The target is a DUF2249 domain-containing protein from Gammaproteobacteria, and the sequence used here may be just one domain of it. Its binding site is largely helical, and the binder is a nanobody (VHH).

Target sequence: MGEVLLDVSALEAPEPLQRAIEAALALREGQYLRMHHRMRPVHLYPWLASEGFASDTRRHGEDCEVFIWRQDDTPAQRAAEAAASALPHWRE

Starting nanobody: QLQLVESGGGLVQAGGSMRLSCAASRNIEYYTLGWHRQAPGKQRELVAKIVFTVASYADSVKGRFTISRDNTKNTVYLQMNSLKVEDTAVYYCAARDIDTSETYWGQGTQVTVSS

Modelled complex:
């Protein structure tokens, strides 16, 4: 069971994208990334899908919480979804 | 819109070293950059790729090949050490736009490793 925290809410583009990609690539078996961001990281989602990651974007006040895990990592998926369930779904 | 031109290929003896270069027609910072190769009669295979600071390699080349980039020159490199005859192939540079997933390819450079 492993949550990796990343807060990019104080960073300006394009640094959040770089930090998110590097953190996702560093995920080990059973880990998921929990990223706090001021906005939905729309440019990240195509890359995540193409590289075999799944994600779940939730609302946290005015900000976003984005949960990211390797799509074939069932323990990570279950842990990420459990953590995400405490937050409301993002609505645009 | 992105053009890629490989250079540096040629003939080298087994155990030798060679560096391939790939010059891009514009900034490459927000691309996944890669080297692929295709040996005669085989399918093209990924050899190495790099996105931002993270590189990955095919098992057959780990420890022998290094991908790197110089964003100020819009160039990506493949340093190939301890070359083997089975490394003989046409090597292709590739760039995949992180945002759109559109992929651009170079025309290839021949690497021939002789025993």
């Amino acid at each position: 069971m492993g949550e990796v925290l990343l807060d990019v809410s104080a960073l300006e583009a394009p640094e959040p994208l770089q930090r998110a990609i590097e953190a996702a690539l560093a995920l080990r078996e059973g880990q998921y990334l929990r990223m706090h961001h001021r906005m939905r990281p729309v440019h990240l989602y195509p890359w995540l899908a193409s590289e075999g990651f799944a994600s779940d974007t939730r609302r946290h006040g005015e900000d976003c919480e984005v949960f990211i895990w390797r799509q074939d990592d069932t323990p990570a998926q279950r842990a990420a979804e459990a953590a995400a369930s405490a937050l409301p779904h993002w609505r645009e | 819109q992105l053009q890629l031109v490989e250079s540096g290929g040629g003939l080298v003896q087994a155990g030798g070293s060679m560096r391939l270069s790939c010059a891009a027609s514009r900034n490459i910072e927000y691309y996944t950059l890669g080297w692929h190769r295709q040996a005669p009669g085989k399918q093209r295979e990924l050899v190495a790729k790099i996105v931002f600071t993270v590189a990955s390699y095919a098992d057959s080349v780990k420890g022998r090949f290094t991908i790197s980039r110089d964003n100020t020159k819009n160039t990506v490199y493949l340093q190939m050490n301890s070359l083997k005859v089975e490394d003989t192939a046409v090597y292709y540079c590739a760039a995949r736009d992180i945002d759109t997933s559109e992929t651009y390819w170079g025309q290839g450079t021949q690497v021939t490793v002789s025993s």

Numbering runs sequentially along each chain, without an antibody scheme. The target's site comprises Pro14 in a loop, a helical stretch bearing Leu17, Gln18, Ile21, Glu22 and Leu25, and another bearing His43, Pro46, Trp47, Ser50 and Glu51. All structures and binding outcomes here are predictions from a modeled interface, not measurements.

Every substitution is in the nanobody, and the residues it contacts are the target's. Each variant is compared with the parent sequence, meaning the best design up to that point.

## Position 52: serine

The first variant has serine in place of Phe52, a CDR2 residue whose ring rests against the target's Gln18, Ile21 and Glu22. This is predicted to weaken binding greatly. No reliable bound arrangement emerges, probably because a small polar side chain cannot cover the surface that the ring did.

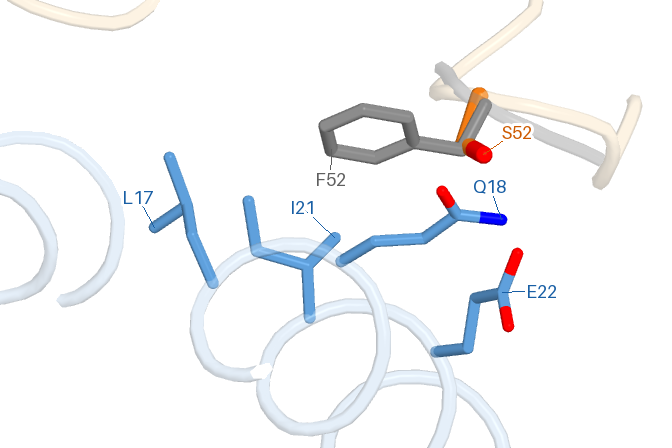
Serine in place of Phe52, overlaid on the parent's pose, with the old side chain gray, the new one orange, and target Leu17, Gln18, Ile21 and Glu22 blue. Each close-up shows one of several predicted models, with close polar atoms joined by dashes; only those that persist from model to model count as bonds in the text.

## Positions 30, 52 and 101

This variant combines phenylalanine in place of Tyr30, leucine in place of Phe52 and threonine in place of Ser101. Tyr30 in CDR1 lies against the target's Pro14, Phe52 covers the patch around Ile21, and Ser101 in CDR3 grazes Pro46. The set is predicted to destabilize the complex severely. The nanobody cannot be placed with confidence, and no single substitution can be blamed.

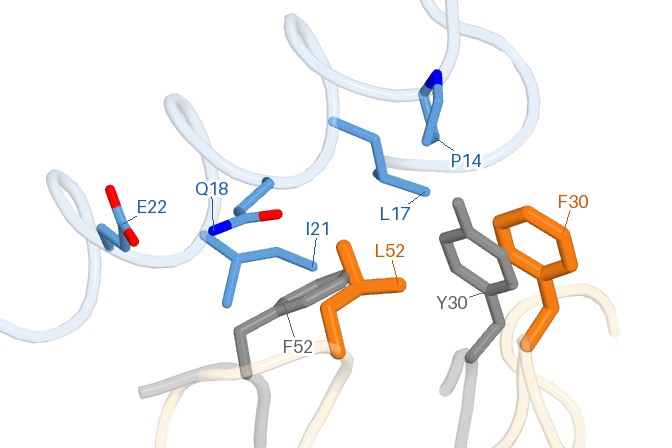
Leucine in place of Phe52 and phenylalanine in place of Tyr30, with target Pro14, Gln18, Ile21 and Glu22.

## Position 98: tyrosine

Ile98 in CDR3 sits against a hydrophobic cluster on the target: Leu17, Ile21 and Trp47. Tyrosine in its place is predicted to weaken binding sharply. There is no dependable model of the new contacts, but a long, rigid ring with a polar tip may fit this cluster poorly.

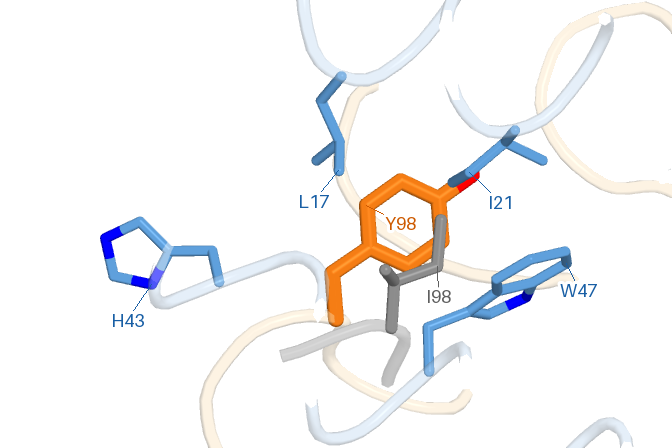
Tyrosine in place of Ile98, with target Leu17, Ile21, His43 and Trp47.

## Position 52: tryptophan

Tryptophan in place of Phe52 offers a larger aromatic group to the target's Gln18, Ile21 and Glu22. The substitution is predicted to destabilize the complex greatly, and the binding geometry becomes uncertain. Aromatic character alone seems insufficient, perhaps because the fused rings need more room than is available.

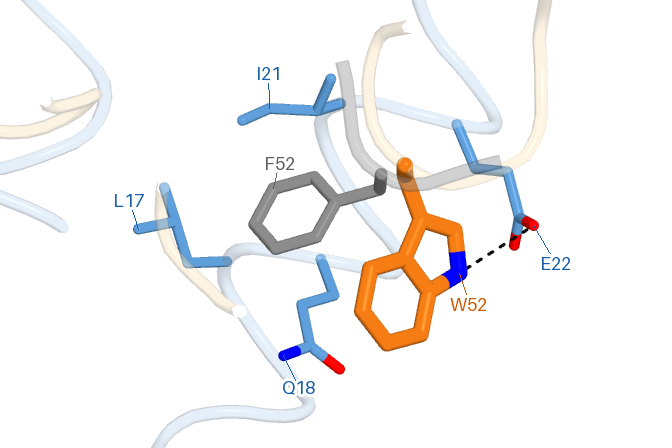
Tryptophan in place of Phe52, with target Leu17, Gln18, Ile21 and Glu22.

## Positions 30, 53 and 54

Here aspartate in place of Tyr30 accompanies serine in place of Thr53 and isoleucine in place of Val54. Tyr30 contacts the target's Pro14, Thr53 hydrogen-bonds to Glu22, and Val54 leans on Glu22 and Leu25. Together they are predicted to weaken binding greatly, leaving no trustworthy pose. A charge beside nonpolar Pro14 could be costly, though the CDR2 changes may also contribute.

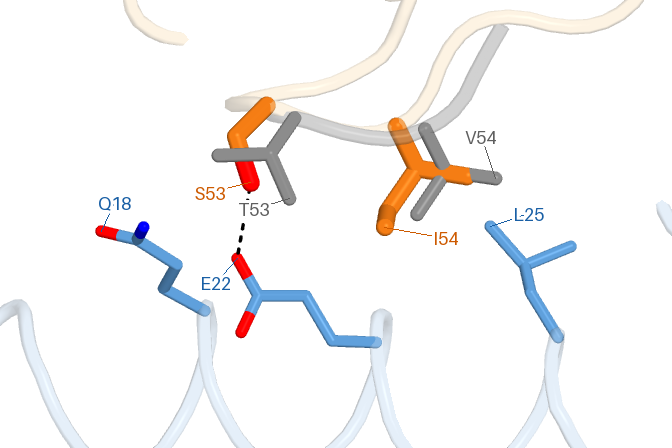
Isoleucine in place of Val54 and serine in place of Thr53, with target Gln18, Glu22 and Leu25.

## Position 98: valine

Valine in place of Ile98 trims one carbon from the side chain that meets the target's Leu17, Ile21 and Trp47. This is predicted to destabilize the complex severely, and no clear docking results. Since tyrosine also fares badly, the position appears to depend on a close match of shape.

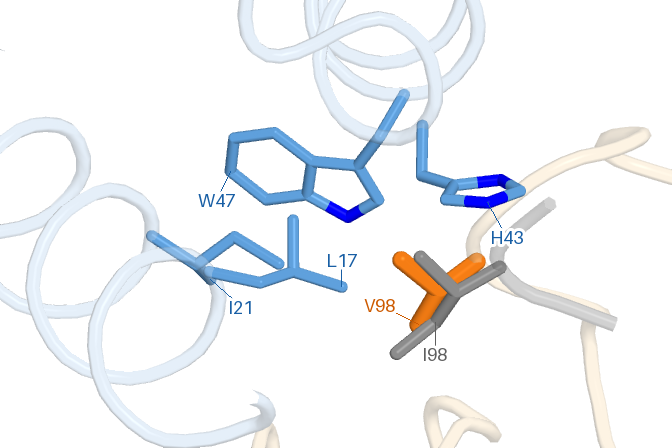
Valine in place of Ile98, with target Leu17, Ile21, His43 and Trp47.

## Position 101: leucine

The parent sequence is still the starting design, in which Ser101 only brushes the target's Pro46. Leucine in its place is predicted to strengthen binding. The longer side chain settles against Pro46 and Ser50, probably burying surface that serine leaves exposed. This variant becomes the parent sequence.

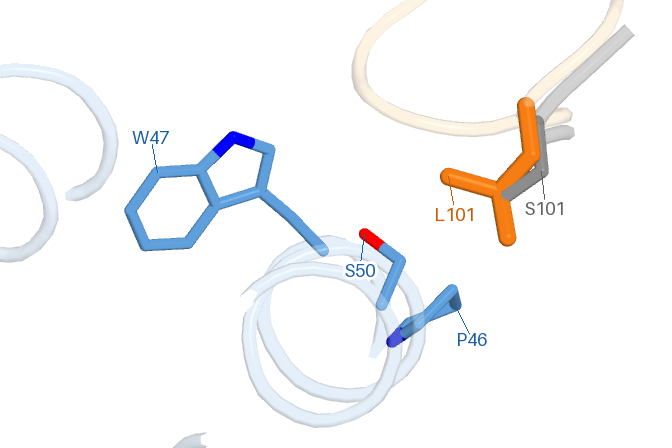
Leucine in place of Ser101, with target Pro46, Trp47 and Ser50.

## Position 30: leucine

Leucine in place of Tyr30 exchanges the ring lying on the target's Pro14 for a branched aliphatic group. The substitution is predicted to stabilize the complex and is carried forward. Leucine also rests on Pro14, so the contacts alone do not explain the gain, although it may fit the proline ring more comfortably.

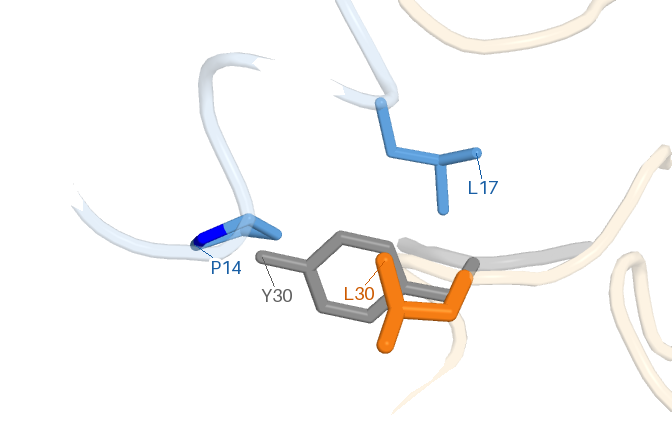
Leucine in place of Tyr30, with target Pro14 and Leu17.

## Position 96: tyrosine

Arg96 in CDR3 makes glancing contact with the target's Ser50 and Glu51. Tyrosine in its place is predicted to weaken binding. The ring finds no lasting partner on the target. Losing a positive charge near Glu51 or accommodating a rigid ring might matter, but such light contacts leave the cause unclear.

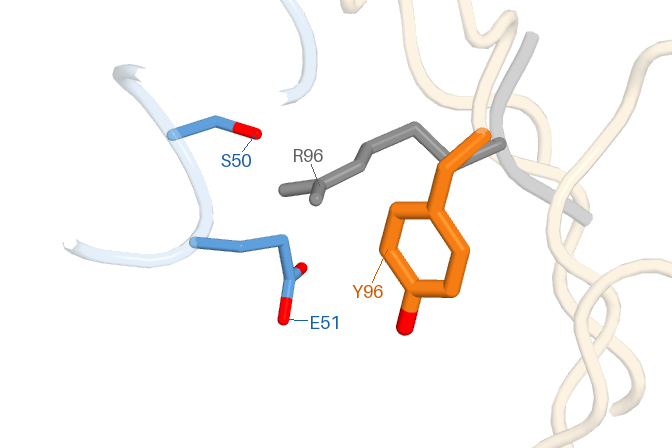
Tyrosine in place of Arg96, with target Ser50 and Glu51.

## Positions 51, 52 and 99

This variant has tyrosine in place of Val51, tryptophan in place of Phe52 and proline in place of Asp99. Val51 and Phe52 both contact the target's Ile21, while Asp99 lies against His43 and hydrogen-bonds to it. The combination is predicted to destabilize the complex greatly, with no reliable bound structure. Tryptophan was damaging alone and may be enough to explain this, so the other substitutions cannot be judged.

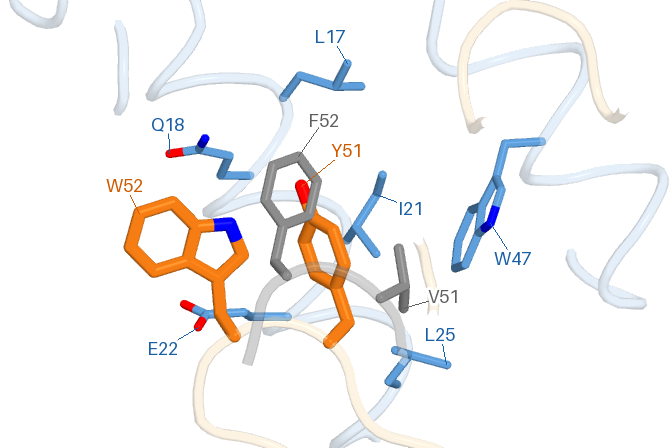
Tryptophan in place of Phe52 and tyrosine in place of Val51, with target Gln18, Ile21, Glu22, Leu25 and Trp47.

## Positions 53, 96 and 101

Serine in place of Thr53 comes with serine in place of Arg96 and phenylalanine in place of Leu101. Thr53 hydrogen-bonds to the target's Glu22, Arg96 skims Ser50 and Glu51, and Leu101 covers Pro46 and Ser50. These changes are predicted to weaken binding substantially.

Ser53 keeps the hydrogen bonds, Ser96 has no persistent contact, and Phe101 reaches Trp47 as well as Pro46 and Ser50. Touching more of the target need not mean a better fit. The ring may crowd the helix, but its effect is not isolated.

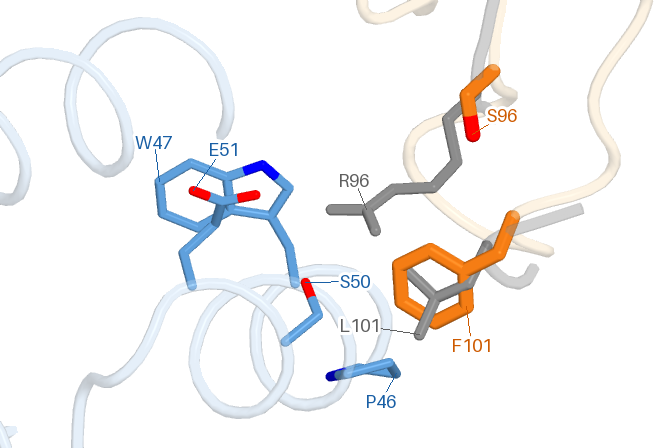
Phenylalanine in place of Leu101 and serine in place of Arg96, with target Pro46, Trp47, Ser50 and Glu51.

## Positions 29, 55 and 99

The next variant has leucine in place of Glu29, proline in place of Ala55 and leucine in place of Asp99. Glu29 grazes the target's Pro14, Ala55 has no regular partner, and Asp99 hydrogen-bonds to His43. The set is predicted to strengthen binding, and all three enter the parent sequence.

Leu99 lies against His43 without the hydrogen bond, Leu29 still only grazes Pro14, and Pro55 makes no consistent contact. Elsewhere, the nanobody's Val51 shifts from Ile21 to Leu25, its Leu101 gains Trp47, and its Phe52 loses a contact with Leu17 seen in the previous parent. Replacing acidic side chains may make the interface easier to bury, and proline may stiffen CDR2, but the credit belongs to the group.

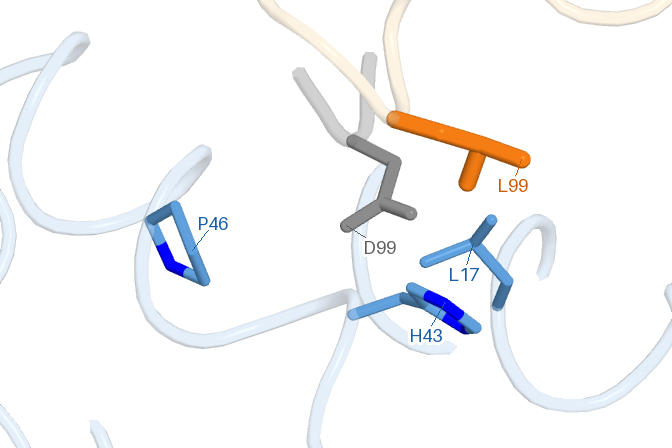
Leucine in place of Asp99, with target Leu17, His43 and Pro46.

## Position 53: tyrosine

Thr53 makes hydrogen bonds with the target's Glu22, including through the backbone. Tyrosine in its place is predicted to destabilize the complex. The new residue merely brushes Gln18 and Glu22, and the hydrogen bonds disappear. Its hydroxyl probably sits too far from the backbone to stand in for threonine's.

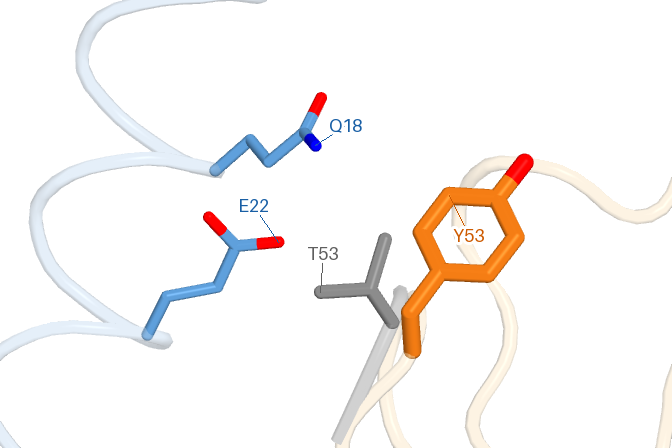
Tyrosine in place of Thr53, with target Gln18 and Glu22.

## Position 53: isoleucine

Isoleucine in place of Thr53 presents a similarly branched but nonpolar side chain to the target's Glu22. This is predicted to weaken binding. Isoleucine rests against the glutamate without hydrogen bonding, which suggests that packing does not make up for the polar interaction.

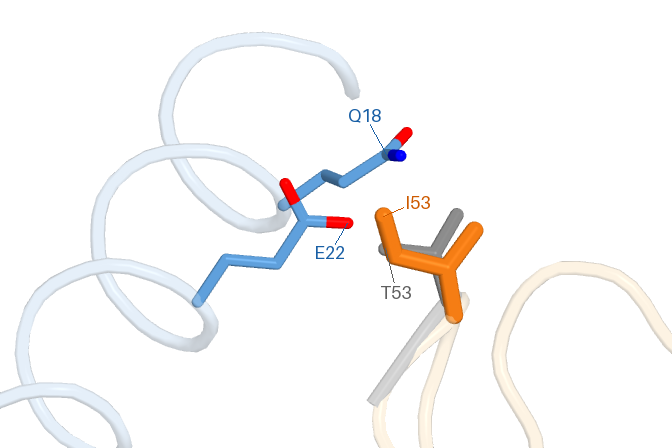
Isoleucine in place of Thr53, with target Gln18 and Glu22.

## Position 98: methionine

In the current parent sequence, Ile98 leans on the target's Trp47. Methionine in its place is predicted to destabilize the complex greatly. It meets the same tryptophan, so the contacts do not account for the loss. One possibility is that a flexible chain holds CDR3 less firmly than branched isoleucine does.

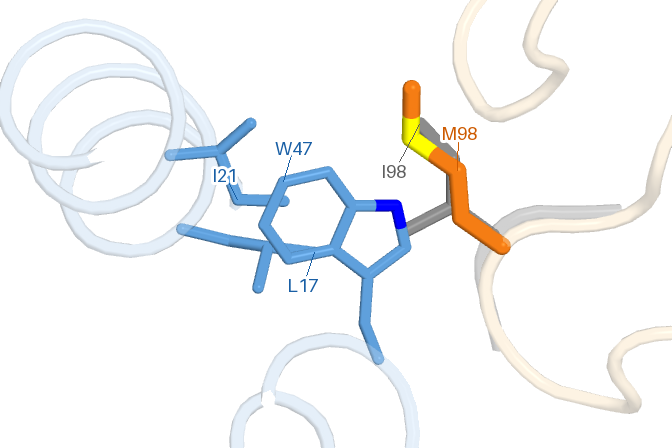
Methionine in place of Ile98, with target Leu17, Ile21 and Trp47.

## Position 52: tyrosine

Tyrosine in place of Phe52 adds a hydroxyl to the ring lying across the target's Gln18, Ile21 and Glu22. The addition is predicted to weaken binding sharply. The partners stay the same and offer no direct explanation, though the hydroxyl may be crowded or shed water without gaining a hydrogen bond.

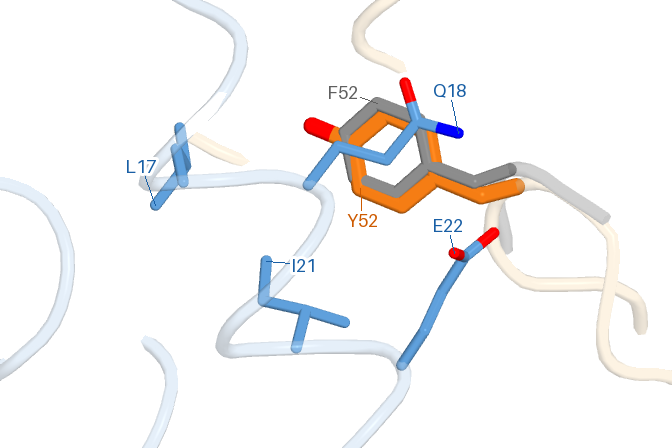
Tyrosine in place of Phe52, with target Leu17, Gln18, Ile21 and Glu22.

## Position 96: glutamine

Arg96 now forms a salt bridge with the target's Glu51. Glutamine in its place is predicted to leave binding essentially unchanged, and the parent sequence keeps arginine. Glutamine makes no sustained contact, so the bridge appears to contribute little. The earlier loss with tyrosine may therefore owe more to shape than to charge.

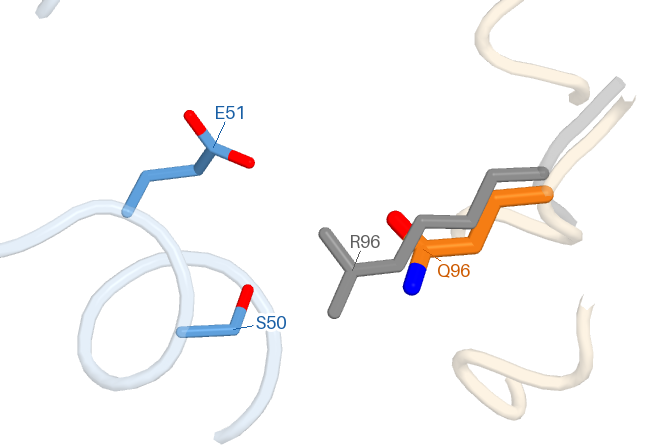
Glutamine in place of Arg96, with target Ser50 and Glu51.

## Position 101: tryptophan

Leu101 spans the target's Pro46, Trp47 and Ser50. Tryptophan in its place is predicted to destabilize the complex severely. It keeps those partners, but the nanobody's Val51 loses Leu25 and its Ile98 loses Trp47. The bulky ring likely props other parts of the interface apart.

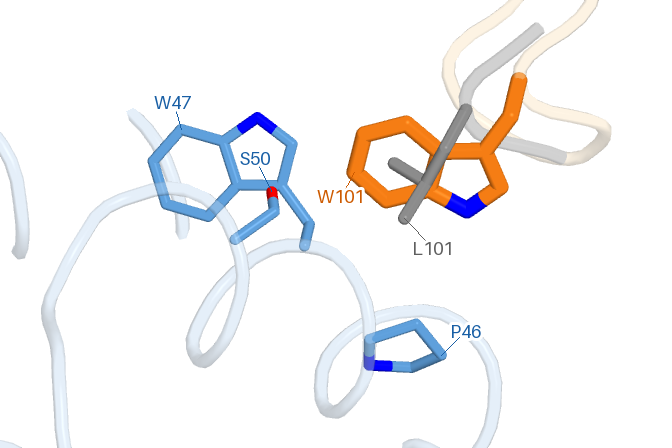
Tryptophan in place of Leu101, with target Pro46, Trp47 and Ser50.

The best design overall carries leucine in place of each of Glu29, Tyr30, Asp99 and Ser101, and proline in place of Ala55. It is predicted to bind far more strongly than the starting nanobody, and its interface is modeled with confidence.

Final nanobody: QLQLVESGGGLVQAGGSMRLSCAASRNILLYTLGWHRQAPGKQRELVAKIVFTVPSYADSVKGRFTISRDNTKNTVYLQMNSLKVEDTAVYYCAARDILTLETYWGQGTQVTVSS

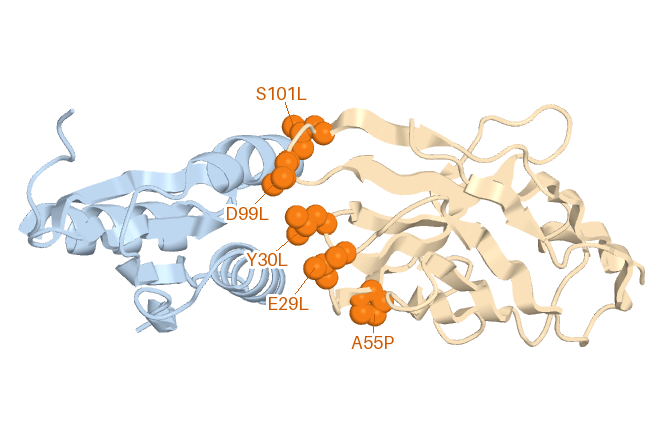
The whole final complex, with the target pale blue, the nanobody pale orange, and side chains that differ from the start as orange spheres.

For this target, the predictions favor closely fitted hydrophobic side chains alongside a polar anchor. The nanobody's Phe52, on the helix around target Ile21, and its Ile98, against Trp47, tolerate none of the replacements tried, even conservative ones. Thr53 supplies the hydrogen bonds to Glu22, where a short hydroxyl-bearing side chain seems best suited. Leucine is favored at position 30 against Pro14 and at position 101 against Pro46, Trp47 and Ser50, while Leu99 on His43 is supported only together with Leu29 and Pro55.

The nanobody's Val51 and Val54 cover target Leu25, and its Lys49 and Arg96 pair with Glu51. Of these, only Arg96 is varied alone, and its charge appears dispensable. The predictions argue against changing size or shape at positions 52 and 98, giving up the hydrogen bonds at 53, or putting bulky aromatic rings at 96 and 101.